# Shaping a nanobody against a DUF6626 family protein

A tryptophan, the only one in the target sequence, sits in a helix among a mix of nonpolar and charged side chains. It marks the site studied here, on a DUF6626 family protein from Aurantimonas, possibly just one domain of it.

Target sequence: MKISDVYRELSSAEFARSQLEFSEIWLGRSKRYYSHLLAEGREPGIGTLIALEGRLRRQAGIAVQPEDRELLRRLGQRLRLHIETRGLIRAHRTRAGISTAESESLDRPRT

Starting nanobody: QVQLQESGGGLVQPGGSLRLSCAASGTIFSLIFSGWYRQAPGKERELVASIIVNGRADYAESVEGRFTISRDNVKNTLYLQMNSLKPEDTAMYYCRDGNTNSWGQGTQVTVSS

Here is the predicted structure of the unmutated complex.
Amino acid sequence: MKISDVYRELSSAEFARSQLEFSEIWLGRSKRYYSHLLAEGREPGIGTLIALEGRLRRQAGIAVQPEDRELLRRLGQRLRLHIETRGLIRAHRTRAGISTAESESLDRPRT
Amino acid sequence: QVQLQESGGGLVQPGGSLRLSCAASGTIFSLIFSGWYRQAPGKERELVASIIVNGRADYAESVEGRFTISRDNVKNTLYLQMNSLKPEDTAMYYCRDGNTNSWGQGTQVTVSS
């Protein structure tokens, strides 16, 4: 799941009418944040994704139409799974071994 | 954080009208969904109307055709025009936007003969 998938679905439903609006309202960042991510080929950090998930969930609670609720809930669930998967991958890498930076430490003698 | 203040409730006869207002302090209303809920004594809160930023409004079946939600983005205010009021509309009314997790004090609407 990429952030551009979320933008596309929200834009299609008219919940984000521009990249500027998506940045400010949904991502809680400056107006050009999303366009800069796209230009650099980057994805948002975990904190921005958590904020987005919260907004999707809260907006679903105010949507009267079932189709709007279903879309927003589905996006929120997919995003939550994505966030959890990133957390599990990070925890596994930390538990499984020493980072490359630690392995290259100059204070580590050779035996 | 946004603070919301409901006003405009009161006592009216069946068939009467009221206009509720919801003023936001602090940050601007969420630009996606804003809405009105109501809670009658002994019942759960229910969503009665919502409006999205492009002006599309949606209504619960029980109030459709009688209630009109609107927002004024310049005044940072959400409105609920309630016409043809019935005794079953008696409730505490609350506003909400999609960026707040807290409820205001609400405004009481009482419809009785």

All structures and outcomes here are computed from predicted interfaces, not measured. Numbering runs sequentially along each chain, without an antibody scheme. Mutations are always in the nanobody, whose binding loops are CDR1, CDR2 and CDR3.

## 1. R56A and Y59I

What happens when CDR2 loses a positive charge and an aromatic ring? The pair is predicted to be harmful. Neither this design nor the start settles into a reliable position on the target, so contacts cannot explain the difference.

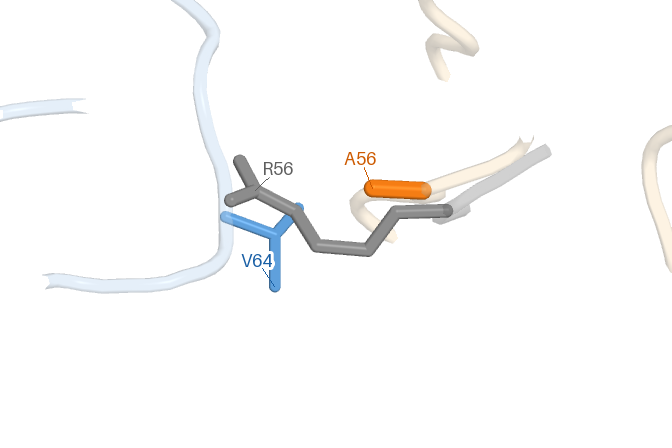
R56A near target V64, with the designs superposed, the old side chain gray, the new one orange and the target blue. Only one of the repeated predictions is pictured each time, with dashes for its possible hydrogen bonds; the discussion ignores those that don't recur across predictions.

## 2. F33S, G35R and G98T

How does the start respond to F33S and G35R in CDR1, with G98T in CDR3? The modelled interaction gets weaker. A ring goes and two flexible glycines gain side chains, but placement remains too uncertain to give a reason.

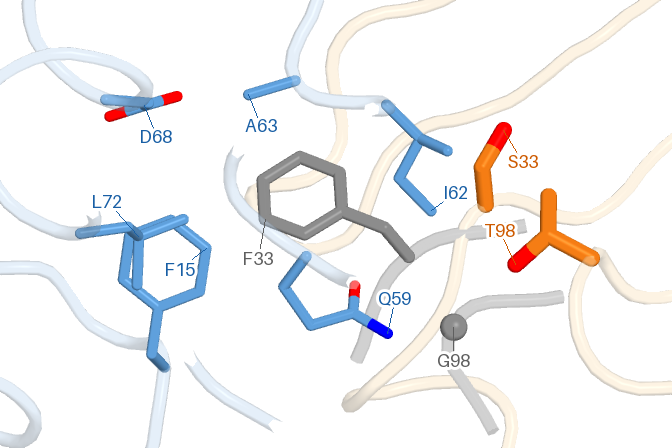
F33S and G98T with target F15, Q59, I62 and D68.

## 3. I32E, G35V and S50Y

What about an acid and a valine in CDR1, plus a tyrosine in CDR2? These are predicted to be deleterious. Again there is no trustworthy pose to interpret, and the start remains the best design so far.

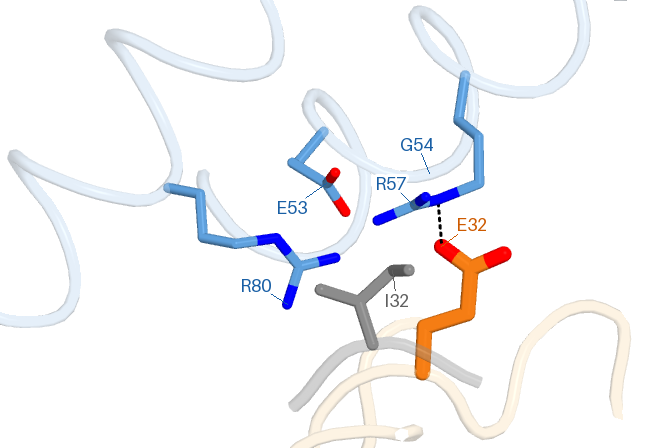
I32E, superposed, near target E53, R57 and R80.

## 4. I32L, S34V and G98A

What follows from I32L and S34V in CDR1, with G98A in CDR3? The result is a large predicted gain, and all three mutations are kept. A credible pose appears: A98 rests against the target's I62, V34 grazes it, and L32 brushes the target's R55 and Q59. Added nonpolar surface may suit that isoleucine, though such light contacts explain only part of the gain.

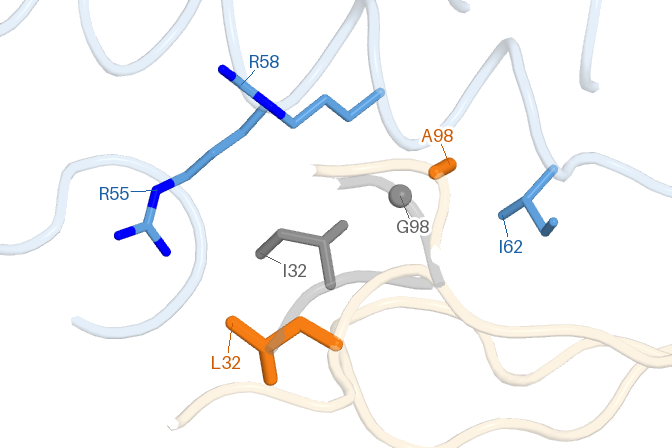
I32L and G98A, superposed, with target R55, R58 and I62.

## 5. I52L and D58S

How does CDR2 fare with a reshaped hydrophobic side chain and one acid fewer? The modelled interaction gets stronger, making this the best design so far.

I52 lay against the target's F15 and Q59; as the pose shifts, L52 also reaches I62, A63 and D68. The nanobody's D58 sat near the target's like-charged D68, whereas S58 is neutral and hydrogen-bonds to the backbone of target V64. Fuller packing and less repulsion could both contribute. Some contacts elsewhere lapse, but the L32 backbone gains a hydrogen bond to target Q59.

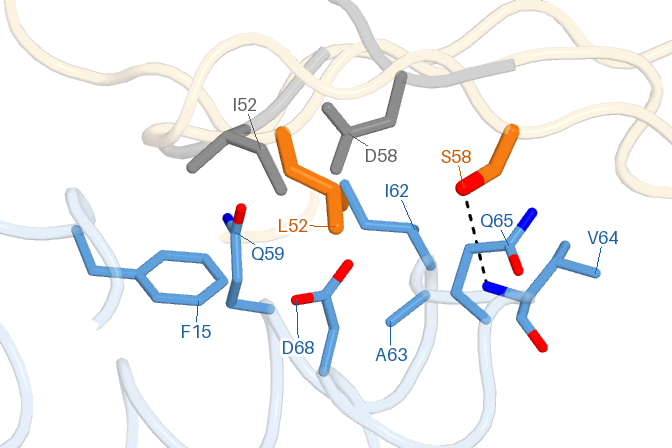
I52L and D58S with target F15, Q59, I62, V64 and D68.

## 6. L32I and A98G

What if position 32 in CDR1 and position 98 in CDR3 revert to their starting residues? That brings a predicted loss. L32 touched the target's I25 and bonded to Q59 through its backbone, while I32 holds no lasting contact. G98 turns a faint touch on target R58 into a backbone hydrogen bond, apparently without compensating. L32 and A98 stay.

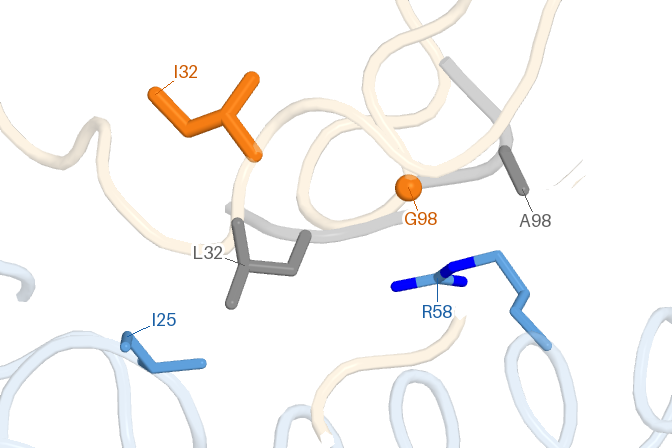
L32I and A98G with target I25 and R58.

## 7. F33I and Y59V

What happens when an aromatic residue in CDR1 and another in CDR2 become aliphatic? The modelled interaction gets much weaker. F33 spread across the target's I25, W26, R55, R58 and Q59, but I33 reaches only Q59. The pose moves, and hydrogen bonds from L32 and N54 disappear. Nanobody position 59 only skims target V64 either way, so the missing ring at 33 is the likelier cause.

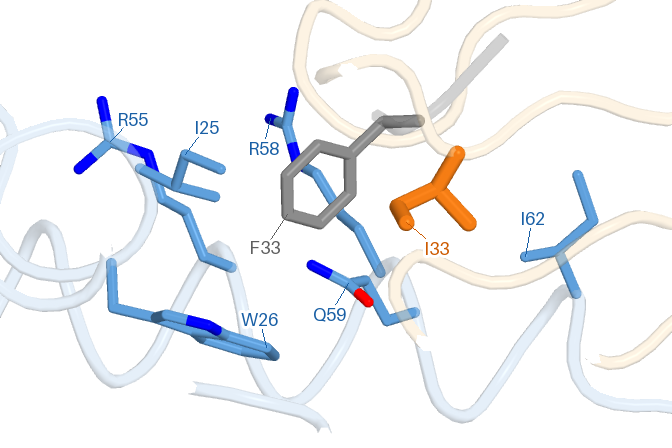
F33I with target I25, W26, R55, R58 and Q59.

## 8. N54Y and S58N

How do two larger polar residues fare in CDR2? They are predicted to be strongly deleterious. N54 nestled against the target's E14 and F15 and hydrogen-bonded to D68, while S58 bonded to the target's V64 backbone. The mutant has no dependable pose, perhaps because these bonds need compact side chains.

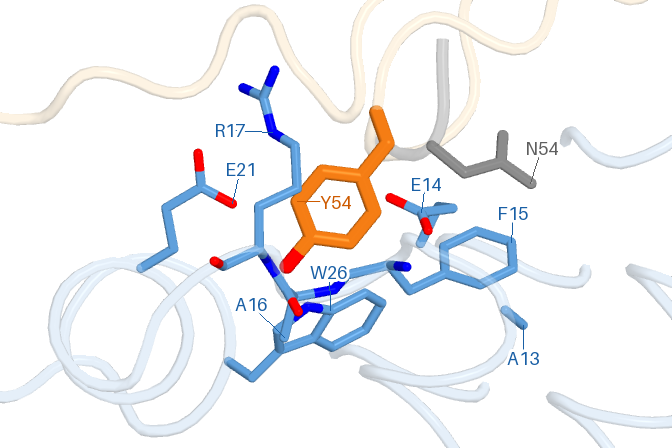
N54Y, superposed, near target E14, F15, R17 and W26.

## 9. F29M and Y59S

What does replacing F29 in CDR1 with methionine and Y59 in CDR2 with serine do? The modelled interaction gets much stronger, and this becomes the best design so far.

F29 had no stable contact, but flexible, nonpolar M29 settles against the target's I25. S59, like the tyrosine, hardly meets target V64. Elsewhere, L47 picks up target V64 and A98 picks up target R58, while F33 leaves W26. The methionine contact is a plausible contributor, though neither mutation is tested alone.

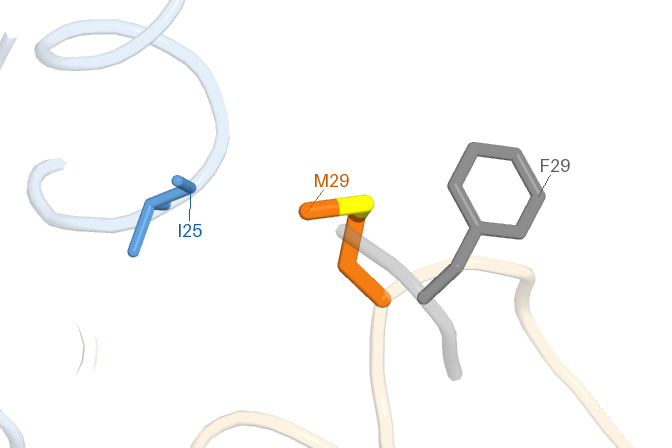
F29M with target I25.

## 10. F33I and L52S

What comes of pairing isoleucine at 33 in CDR1 with serine at 52 in CDR2? The predicted loss is large. I33 trades the target's R55 for I62, keeping R58 and Q59. S52 merely grazes the target's F15 and Q59, where leucine filled the space between them and I62, A63 and D68. L32 also loses its hold, suggesting that packing here supports neighboring contacts.

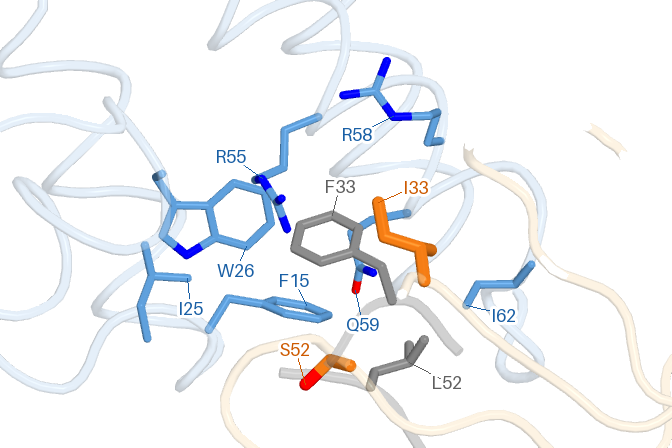
F33I and L52S with target F15, R55, R58, Q59 and I62.

## 11. N54G and R56E

What if CDR2 loses an amide and has a charge reversed? This is predicted to be very harmful, and no convincing pose remains. N54 hydrogen-bonded to the target's D68, and R56 formed a salt bridge with it while lying against Q65. Glycine cannot make that side-chain bond, and glutamate would be expected to repel the aspartate.

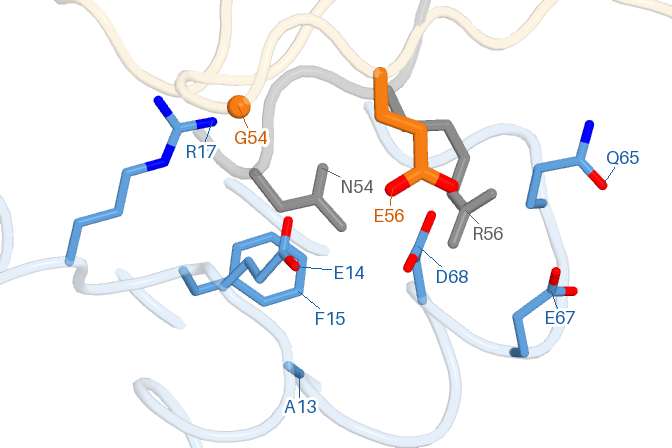
N54G and R56E, superposed, near target E14, F15, Q65 and D68.

## 12. M29A and L52G

How does the design respond to trimming M29 in CDR1 and L52 in CDR2? The modelled interaction weakens sharply. A29 no longer holds the target's I25, and G52 keeps only faint contact with Q59 and I62. L32 and V53 lose packing too. New hydrogen bonds from N54 and R96 to the target backbone seem unable to replace the lost hydrophobic contact.

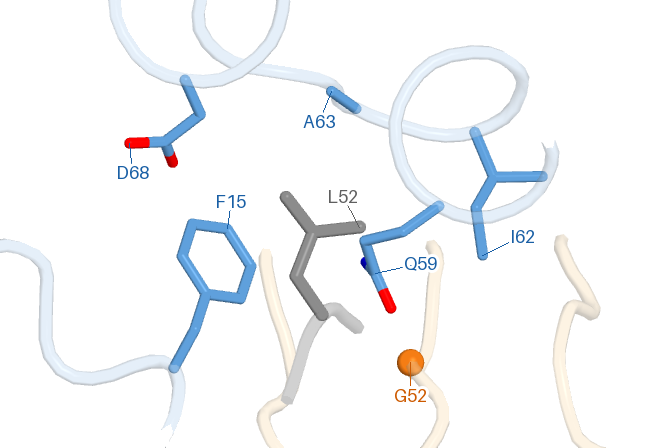
L52G with target F15, Q59, I62, A63 and D68.

## 13. F33Y, S50Y and N99D

What do tyrosines in CDR1 and CDR2 and an acid in CDR3 bring? They bring a large predicted loss, and the pose becomes uncertain. F33 lay on the target's R55, R58 and Q59, and N99 lightly touched both arginines. S50 sat close enough to bond to the target's I62 backbone, so tyrosine may crowd that spot, but the three effects cannot be separated.

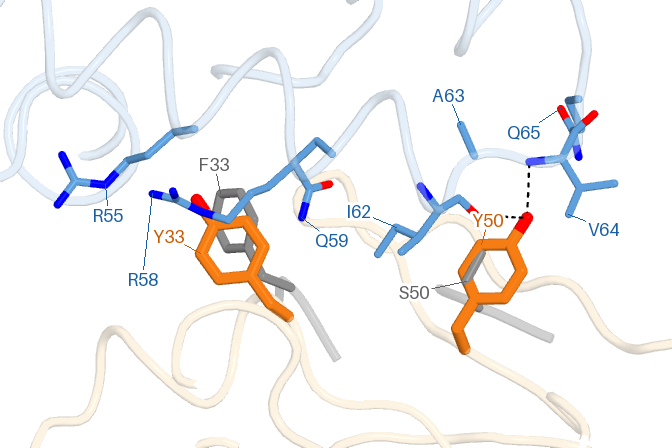
F33Y and S50Y with target R55, R58, Q59 and I62.

## 14. V34A, V53I and N99S

What is the effect of one modest substitution in each CDR? Together they are predicted to be strongly deleterious. The mutated positions explain little: I53 keeps valine's contacts with the target's F15, I25, W26 and Q59, while 34 and 99 stay marginal. Elsewhere F33 and A98 gain contacts, but L32 loses its hydrogen bond and L47 and R56 lose packing, so the cost may be indirect.

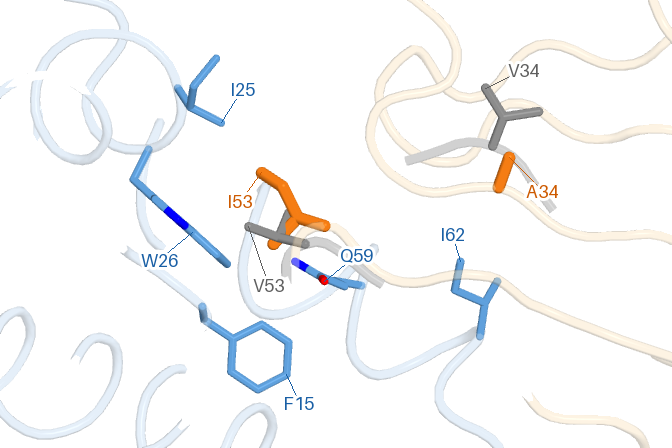
V53I and V34A with target F15, I25, W26, Q59 and I62.

## 15. F33R and N54A

What happens with arginine at 33 in CDR1 and alanine at 54 in CDR2? The modelled interaction gets far weaker, with no reliable placement. R33 would put a positive charge where the ring met the target's R55 and R58, and A54 cannot make asparagine's bond to target D68. Either could be responsible.

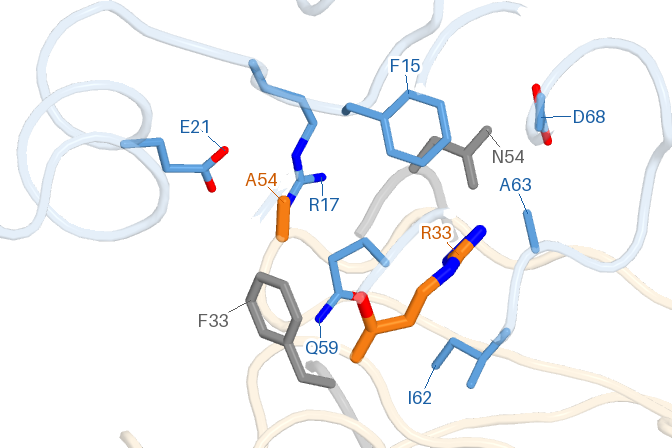
F33R and N54A with target F15, Q59, I62 and D68.

## 16. L32E, N54Y and G55R

How does an acid in CDR1 combine with two bulkier residues in CDR2? The combination is predicted to be very harmful. E32 keeps the backbone bond to target Q59 but leaves I25. Y54 takes up that isoleucine, abandoning the target's E14, F15 and D68. The nanobody's new R55, replacing a glycine without steady contacts, bonds to the target's E14 backbone and forms a salt bridge with E21, but sits near like-charged R17. These additions apparently fail to offset the lost packing, including that of R56 on target Q65 and D68.

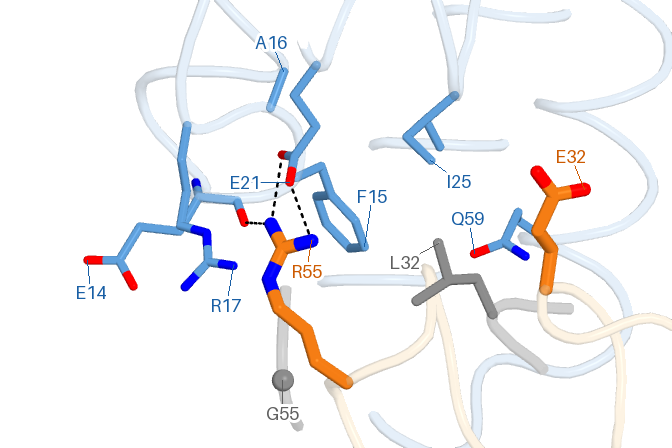
L32E and G55R with target E14, R17, E21, I25 and Q59.

## 17. L52Q and S59Y

What if CDR2 takes glutamine at 52 and regains tyrosine at 59? The outcome is a large predicted loss. Of leucine's partners on the target, Q52 keeps only F15. The Y59 backbone bonds to target Q65, and N54 exchanges its packing for hydrogen bonds, while L32 loses its bond to Q59. As with serine and glycine, the likely problem at 52 is lost nonpolar packing, though restoring tyrosine may also cost something.

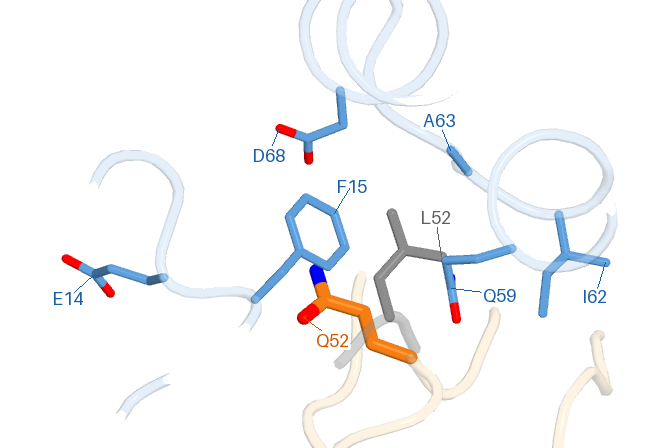
L52Q with target F15, Q59, I62, A63 and D68.

## What the predictions favor

Design 9 is the best overall, with a confidently modelled interface and a large predicted gain over the start. It carries F29M, I32L, S34V, I52L, D58S, Y59S and G98A.

Final nanobody: QVQLQESGGGLVQPGGSLRLSCAASGTIMSLLFVGWYRQAPGKERELVASILVNGRASSAESVEGRFTISRDNVKNTLYLQMNSLKPEDTAMYYCRDANTNSWGQGTQVTVSS

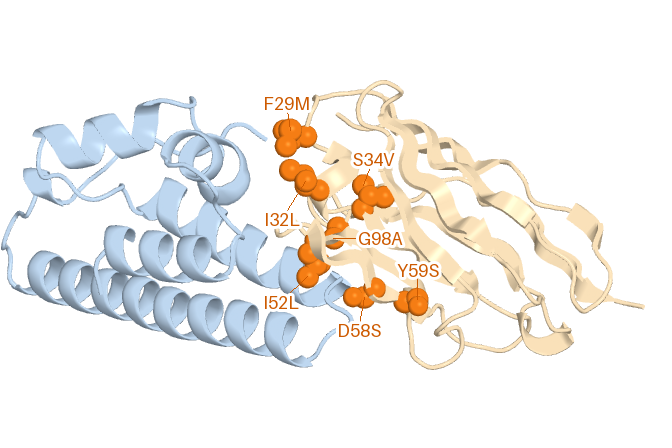
The final complex, with the target pale blue, the nanobody pale orange and mutated side chains as orange spheres.

Every design changes several residues, so preferences at single positions are inferences. The predictions favor a hydrophobic center in CDR2: leucine at 52 against the target's F15, Q59, I62 and A63, and valine at 53 against F15, I25, W26 and Q59. In CDR1, they favor methionine at 29 and leucine at 32 on target I25, and phenylalanine at 33 across target R55, R58 and Q59. The backbones of L32 and V53 both hydrogen-bond to that glutamine.

Around this center, the target's D68 suits asparagine at 54 and arginine at 56. Small serines at 50 and 58 bond to the target's I62 backbone and Q65, respectively. Framework L47 covers target I62 and V64, and A98 rests on target R58.

The predictions argue against small or polar residues at 52, replacing F33 or N54, bulk at 50, acids facing target D68, and trading packing for extra polar contacts at the edge.